A leucine in a loop, flanked by two serines, is the most distinctive residue of this site on a MoaD/ThiS family protein from an unclassified Microbulbifer. Several aspartates and a hydrophobic stretch containing a proline complete the surface. Nothing was measured here: every structure and every effect came from a structure prediction model.

Target: MKSIKLNFPSALQKFMPGIVEVDVEGDTLMDLFSTLDDCSLSNDISERIIDDGELRPFLRMFLDERDVKQCGGLSAPIKDGDELTILMSNAGG

Starting binder, an 84-residue minibinder: SSKVERFKEILEEFLDKIEREGKPTKEDKREIAEKIKSFLRENGFDEKDLAELRKVVEKLPEKYPNLRYHIEFLMNFVVQAFEQ

In silico complex, binder last:
Amino acid sequence: MKSIKLNFPSALQKFMPGIVEVDVEGDTLMDLFSTLDDCSLSNDISERIIDDGELRPFLRMFLDERDVKQCGGLSAPIKDGDELTILMSNAGG
Amino acid sequence: SSKVERFKEILEEFLDKIEREGKPTKEDKREIAEKIKSFLRENGFDEKDLAELRKVVEKLPEKYPNLRYHIEFLMNFVVQAFEQ
């Protein structure tokens, strides 16, 4: 069981208000998203983050300071106490 | 109130099923989502009823200590359905 902190932009956080941490029994980022989907009754949270088995390209994701795309994408290993940060890529500022 | 108690029983049936059978199926999730929406629509739930339900739901982790995230997501869904 791994406790993972969630630091999501408001556009994603609105689908799980007040949920800033999740306990995951698996070993990978995909297992974390499966856990979120298992608990959600409405839309699958992963559908907003994943497209056709790949992370959506306009999202930047970090497990602590590790860029997820550099660590295997959805297969990136998670560790107890990690913080998953999702940032939206914004060209203008 | 008896409305809030009946609503709690609906939520408890779903939580009991998770404890017996494990992770809910997509059909289980669809069924509880429809029961929640139908109950709110059919019973005239107002903000006072919702506030009472929150107090009741806050105690559910005492009965279901391993399902705290399911309870949080359930309550979030109820609030979203009420606001629709």
């Amino acid at each position: 069981m791994k406790s993972i902190k969630l630091n999501f932009p408001s556009a994603l956080q609105k689908f799980m208000p007040g949920i800033v941490e999740v306990d995951v029994e698996g070993d990978t980022l995909m297992d974390l998203f499966s856990t979120l989907d298992d608990c959600s009754l409405s839309n699958d949270i992963s559908e907003r983050i994943i497209d056709d088995g790949e992370l959506r390209p306009f999202l930047r994701m970090f497990l602590d300071e590790r860029d997820v795309k550099q660590c295997g994408g959805l297969s990136a290993p998670i560790k107890d106490g990690d913080e998953l940060t999702i940032l939206m890529s914004n060209a203008g500022g | 109130s008896s409305k809030v108690e009946r609503f709690k029983e609906i939520l408890e049936e779903f939580l009991d099923k998770i404890e017996r059978e494990g992770k809910p199926t997509k059909e289980d999730k669809r069924e509880i989502a429809e029961k929640i929406k139908s109950f709110l629509r059919e019973n005239g739930f107002d903000e006072k009823d919702l506030a009472e339900l929150r107090k009741v739901v806050e105690k559910l982790p005492e009965k279901y200590p391993n399902l705290r995230y399911h309870i949080e997501f359930l309550m979030n869904f109820v609030v979203q359905a009420f606001e629709q």

The first mutant carried N76F, in the binder's fourth helix. The starting design had no reliable placement on the target, so N76 had no contacts to assign. The edit gave a large predicted gain and became the working design. F76 lay against target F15, M16 and P17. A phenyl ring probably suited that greasy patch much better than a polar amide, and anchored the helix.

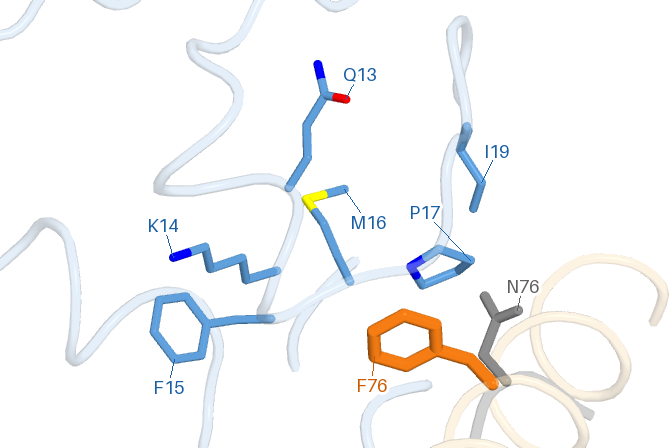
N76F near target F15, M16 and P17, with the old side chain gray, the new one orange and target residues blue. In every panel, a dashed line is a polar contact in that particular model; the text follows the consensus of the predictions, so the two can differ.

K29L, in helix 2, replaced a lysine that hydrogen-bonded to the backbone of target D37, D38 and S40 and touched D38 and L41. The calculation strongly disfavored it, and the binder lost its defined position. The lysine's amino group had probably capped the carbonyls at the end of a target helix, which leucine cannot do.

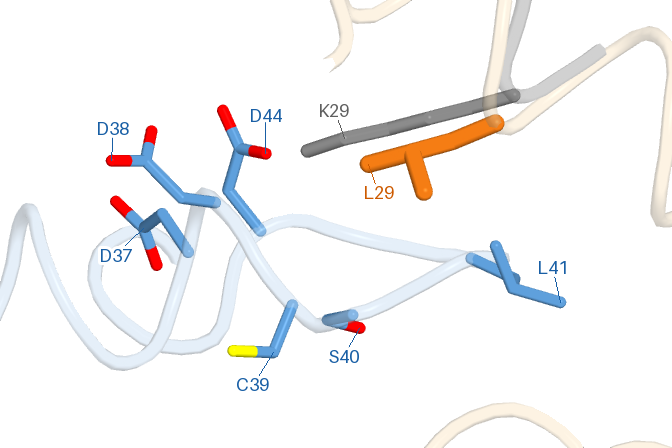
K29L, overlaid on the earlier pose, with target D37, D38, S40 and L41.

F77L changed a helix 4 ring that rested on target L41 and S42. This was a much poorer predicted binder, with no dependable pose. Leucine kept the hydrophobic character, so the missing feature may have been the ring's reach or flat face.

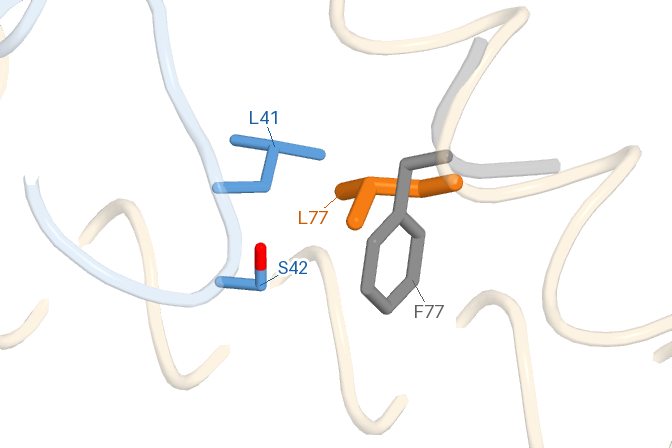
F77L, overlaid on the earlier pose, with target L41 and S42.

A33Y enlarged a helix 2 alanine that had no consistent contact with the target. The predicted effect was strongly negative, and the model could no longer place the binder with confidence. Contacts did not explain this, though a tyrosine may have crowded the binder's own helices or the nearby target L41.

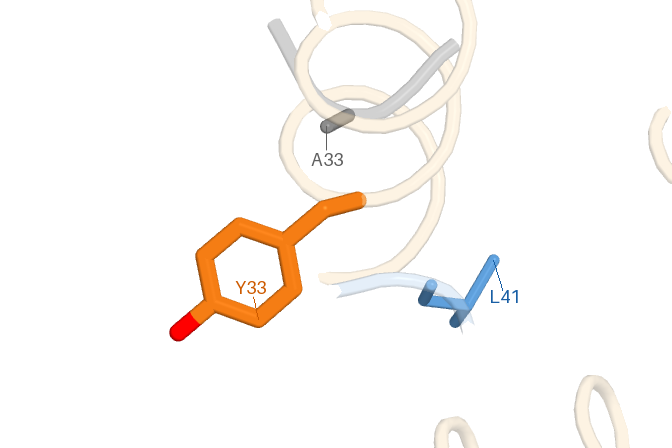
A33Y beside target L41.

In helix 1, F14M swapped out another ring that touched target L41. It was expected to reduce affinity. M14 made no lasting contact with the target, suggesting that the flexible chain covered the leucine less well than a rigid ring.

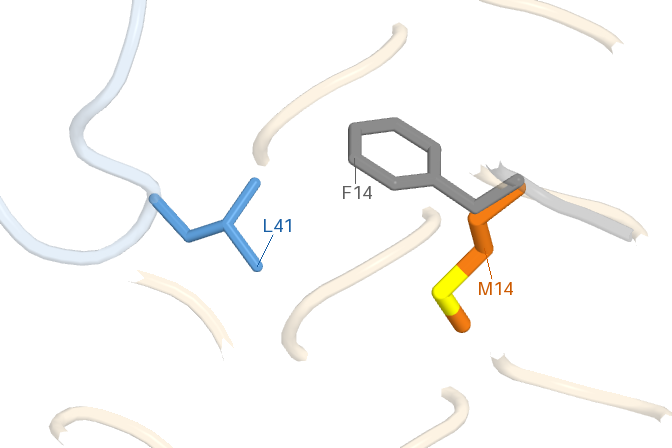
F14M beside target L41.

One mutant combined P24Y, I32Y and L74F. Loop residue P24 had only grazed target D38, while I32 in helix 2 and L74 in helix 4 both leaned on target L41. Together the edits produced a large predicted loss and left the pose uncertain. Added bulk may have overfilled the space around L41, or the loop may have needed its proline; no single edit could be blamed.

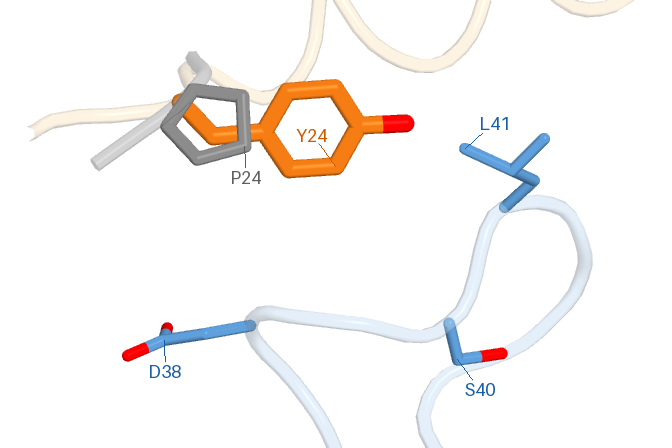
P24Y, overlaid on the earlier pose, with target D38, S40 and L41.

Y69K altered a helix 4 tyrosine that lay on target I19, V22 and D23 and hydrogen-bonded to the E21 backbone. Affinity was predicted to fall sharply, and no convincing complex emerged. Despite the acids nearby, a charged side chain probably fitted poorly against I19 and V22.

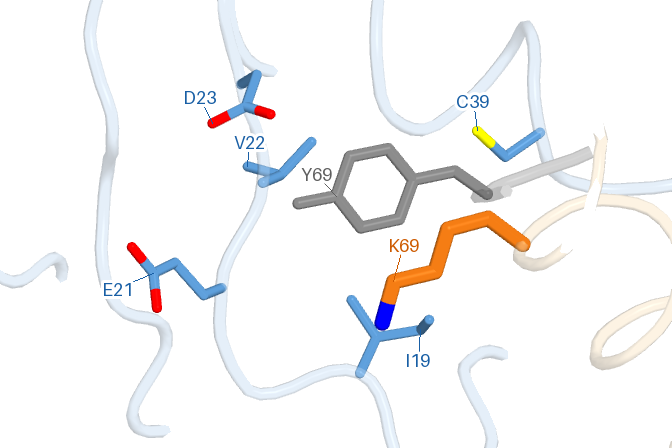
Y69K with target I19, E21, V22 and D23.

F77M returned to the ring that sat on target L41 and S42. The calculation heavily disfavored this mutant, which had no settled pose. Methionine is longer than leucine yet fared no better, hinting that aromatic shape mattered more than reach.

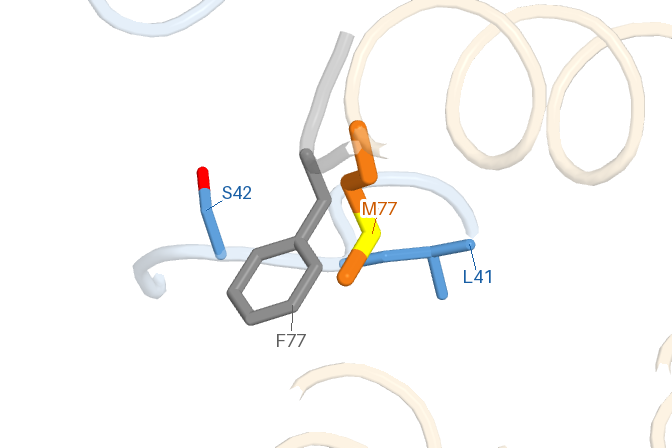
F77M with target L41 and S42.

R68Y replaced a helix 4 arginine that formed a salt bridge with target D23. The result was a predicted loss. Y68 found no stable partner, although binder K29 gained a contact with target S40 and binder E72 one with I19. Those additions apparently did not make up for the lost charge pair.

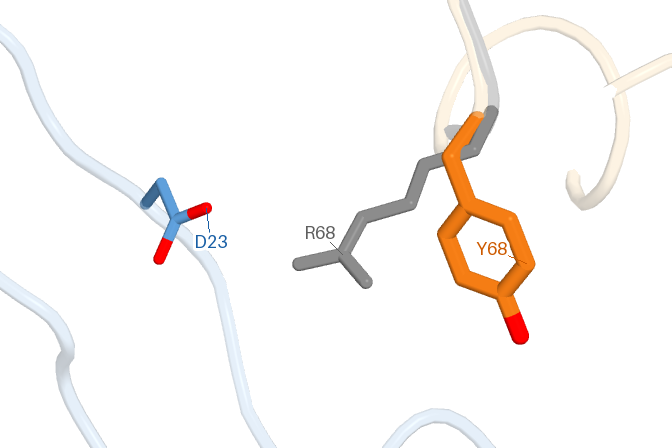
R68Y beside target D23.

Y69V, L74M and F77Y came together in helix 4. Y69 had covered target I19, V22 and D23 and bonded to the E21 backbone, L74 had touched L41, and F77 had touched L41 and S42. The combination was favored by the calculation, and all three edits entered the working design.

V69 kept I19 and V22 and added C39, while giving up D23 and the hydrogen bond. M74 only brushed L41, and Y77 stayed on L41 but not S42. Credit could not be divided, but the result was consistent with position 69 needing nonpolar contact more than that bond, and position 77 needing a ring.

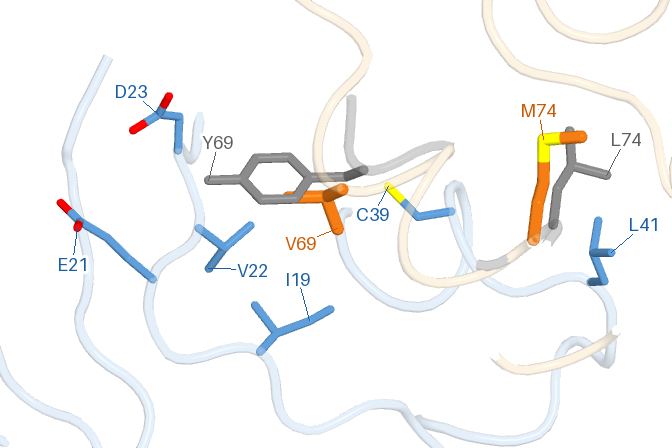
Y69V and L74M with target I19, E21, V22, D23, C39 and L41.

E72M changed a helix 4 glutamate lying against target P17 and I19. It made a poorer predicted binder. M72 touched P17 and V20 instead, and neighboring binder F73 also lost I19. The extra hydrophobicity seems to have shifted the packing rather than strengthened it.

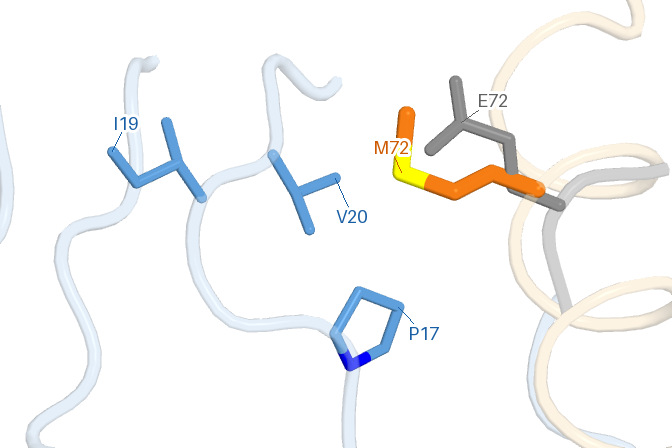
E72M with target P17, I19 and V20.

K23G removed a binder loop side chain that rested on target D38 and formed a salt bridge with it. A large predicted loss followed, with the binder's placement unresolved. Glycine eliminated the charge pair and may also have loosened the loop.

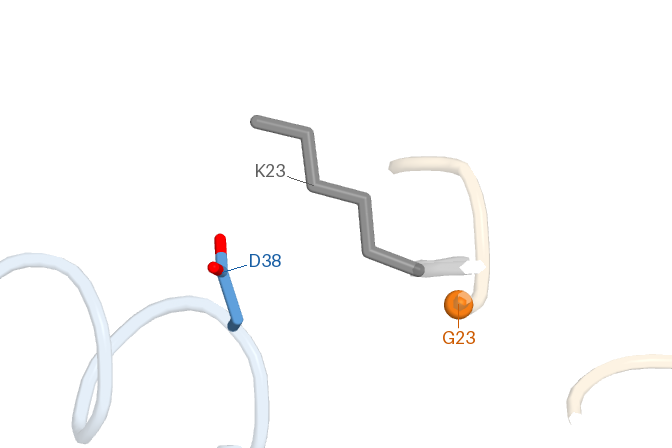
K23G, overlaid on the earlier pose, with target D38.

F7L trimmed a helix 1 residue that had no regular contact with the target. The edit was expected to enhance affinity and joined the working design. L7 made no regular contact either, so the interface offered no explanation; better packing within the binder was one possibility.

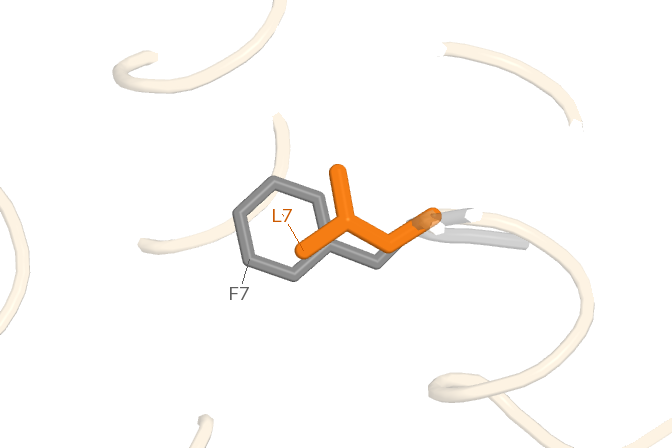
F7L, with no target residue close enough to be drawn.

F73L changed a helix 4 ring that touched target M16, P17, I19, C39, S40 and I45. The predicted effect was severely negative, and no trustworthy pose remained. F73 had bridged both halves of the site, a span leucine was probably too small to fill.

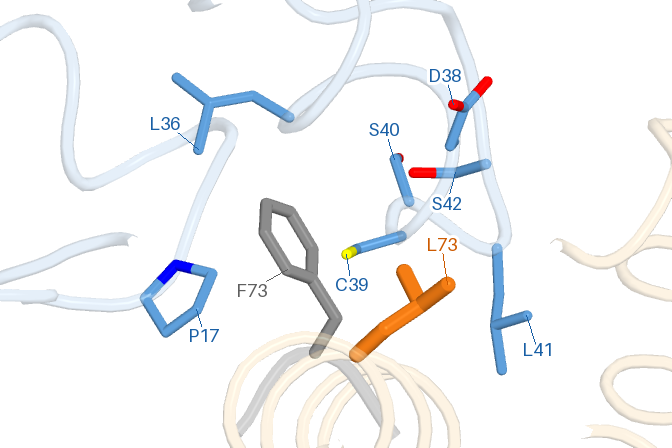
F73L, overlaid on the earlier pose, with target P17, C39, S40 and L41.

Another mutant combined F73Y, F76M and Y77V. F73 had occupied that same central spot, F76 had covered target F15, M16 and P17, and Y77 had rested on L41. The set was expected to reduce affinity greatly, and the complex became ill-defined. Burying a hydroxyl at 73 or losing either of the other rings could have been responsible, but the edits were not tested separately.

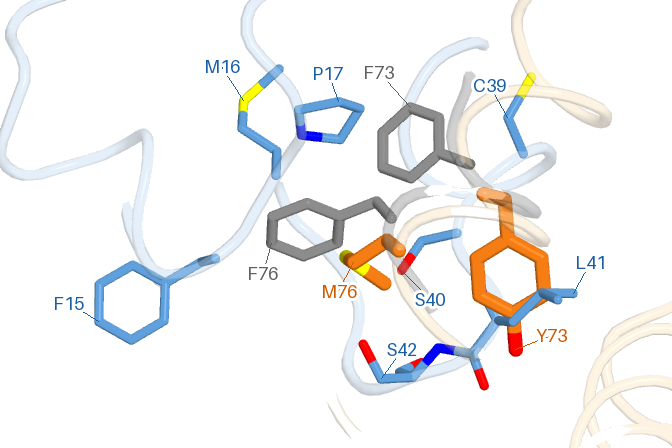
F73Y and F76M, overlaid on the earlier pose, with target F15, M16, P17, C39 and S40.

F73I put a branched side chain in place of the ring between target M16, P17, I19, C39, S40 and I45. It too was a far poorer predicted binder, lacking a credible pose. Like leucine, isoleucine probably left the space underfilled.

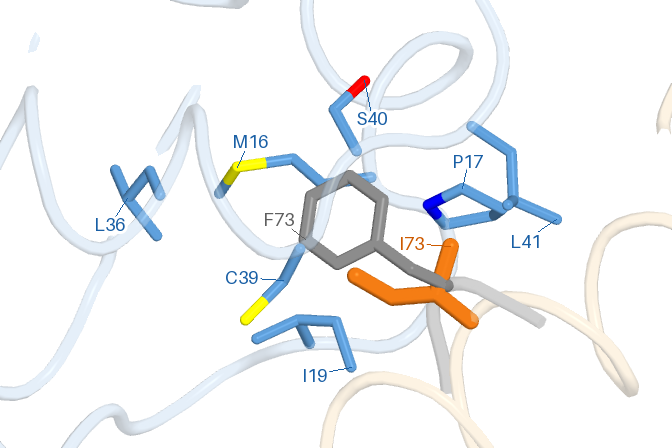
F73I with target M16, P17, I19, C39 and S40.

The best design overall carried F7L, Y69V, L74M, N76F and F77Y. It was a far better predicted binder than the start, with a confidently modelled interface.

Final binder: SSKVERLKEILEEFLDKIEREGKPTKEDKREIAEKIKSFLRENGFDEKDLAELRKVVEKLPEKYPNLRVHIEFMMFYVVQAFEQ

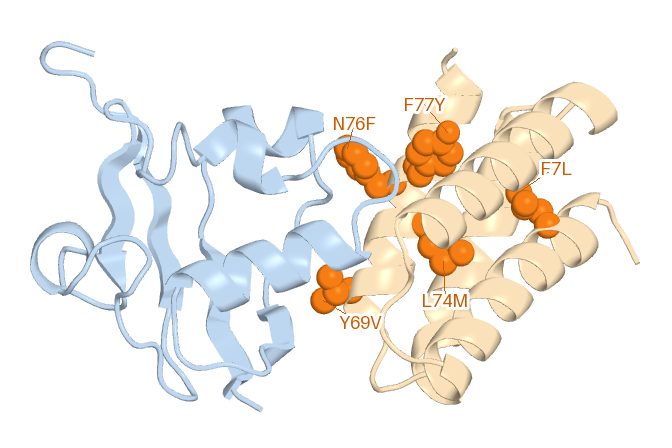
The final complex, with the target pale blue, the binder pale orange and side chains that differ from the start as orange spheres.

For this target, the predictions favored an aromatic face on binder helix 4: phenylalanine at 73 between the target's M16–I19 stretch and C39, S40 and I45, phenylalanine at 76 on F15, M16 and P17, and a ring at 77 on L41. Binder F14, I32 and M74 completed the nonpolar cover around L41. Beside these, binder V69 supplied nonpolar contact with target I19, V22 and C39, H70 touched C39, and glutamate was preferred to methionine at 72, against P17.

At the edges, the calculation favored positive side chains on the binder: K23 paired with target D38, K29 bonded to the D37 and S40 backbone, and R68, which in the final model reached the E21 backbone rather than D23. It disfavored removing those charges, placing lysine at 69, trading the rings at 14, 73 or 77 for aliphatic chains, and adding bulk at 33.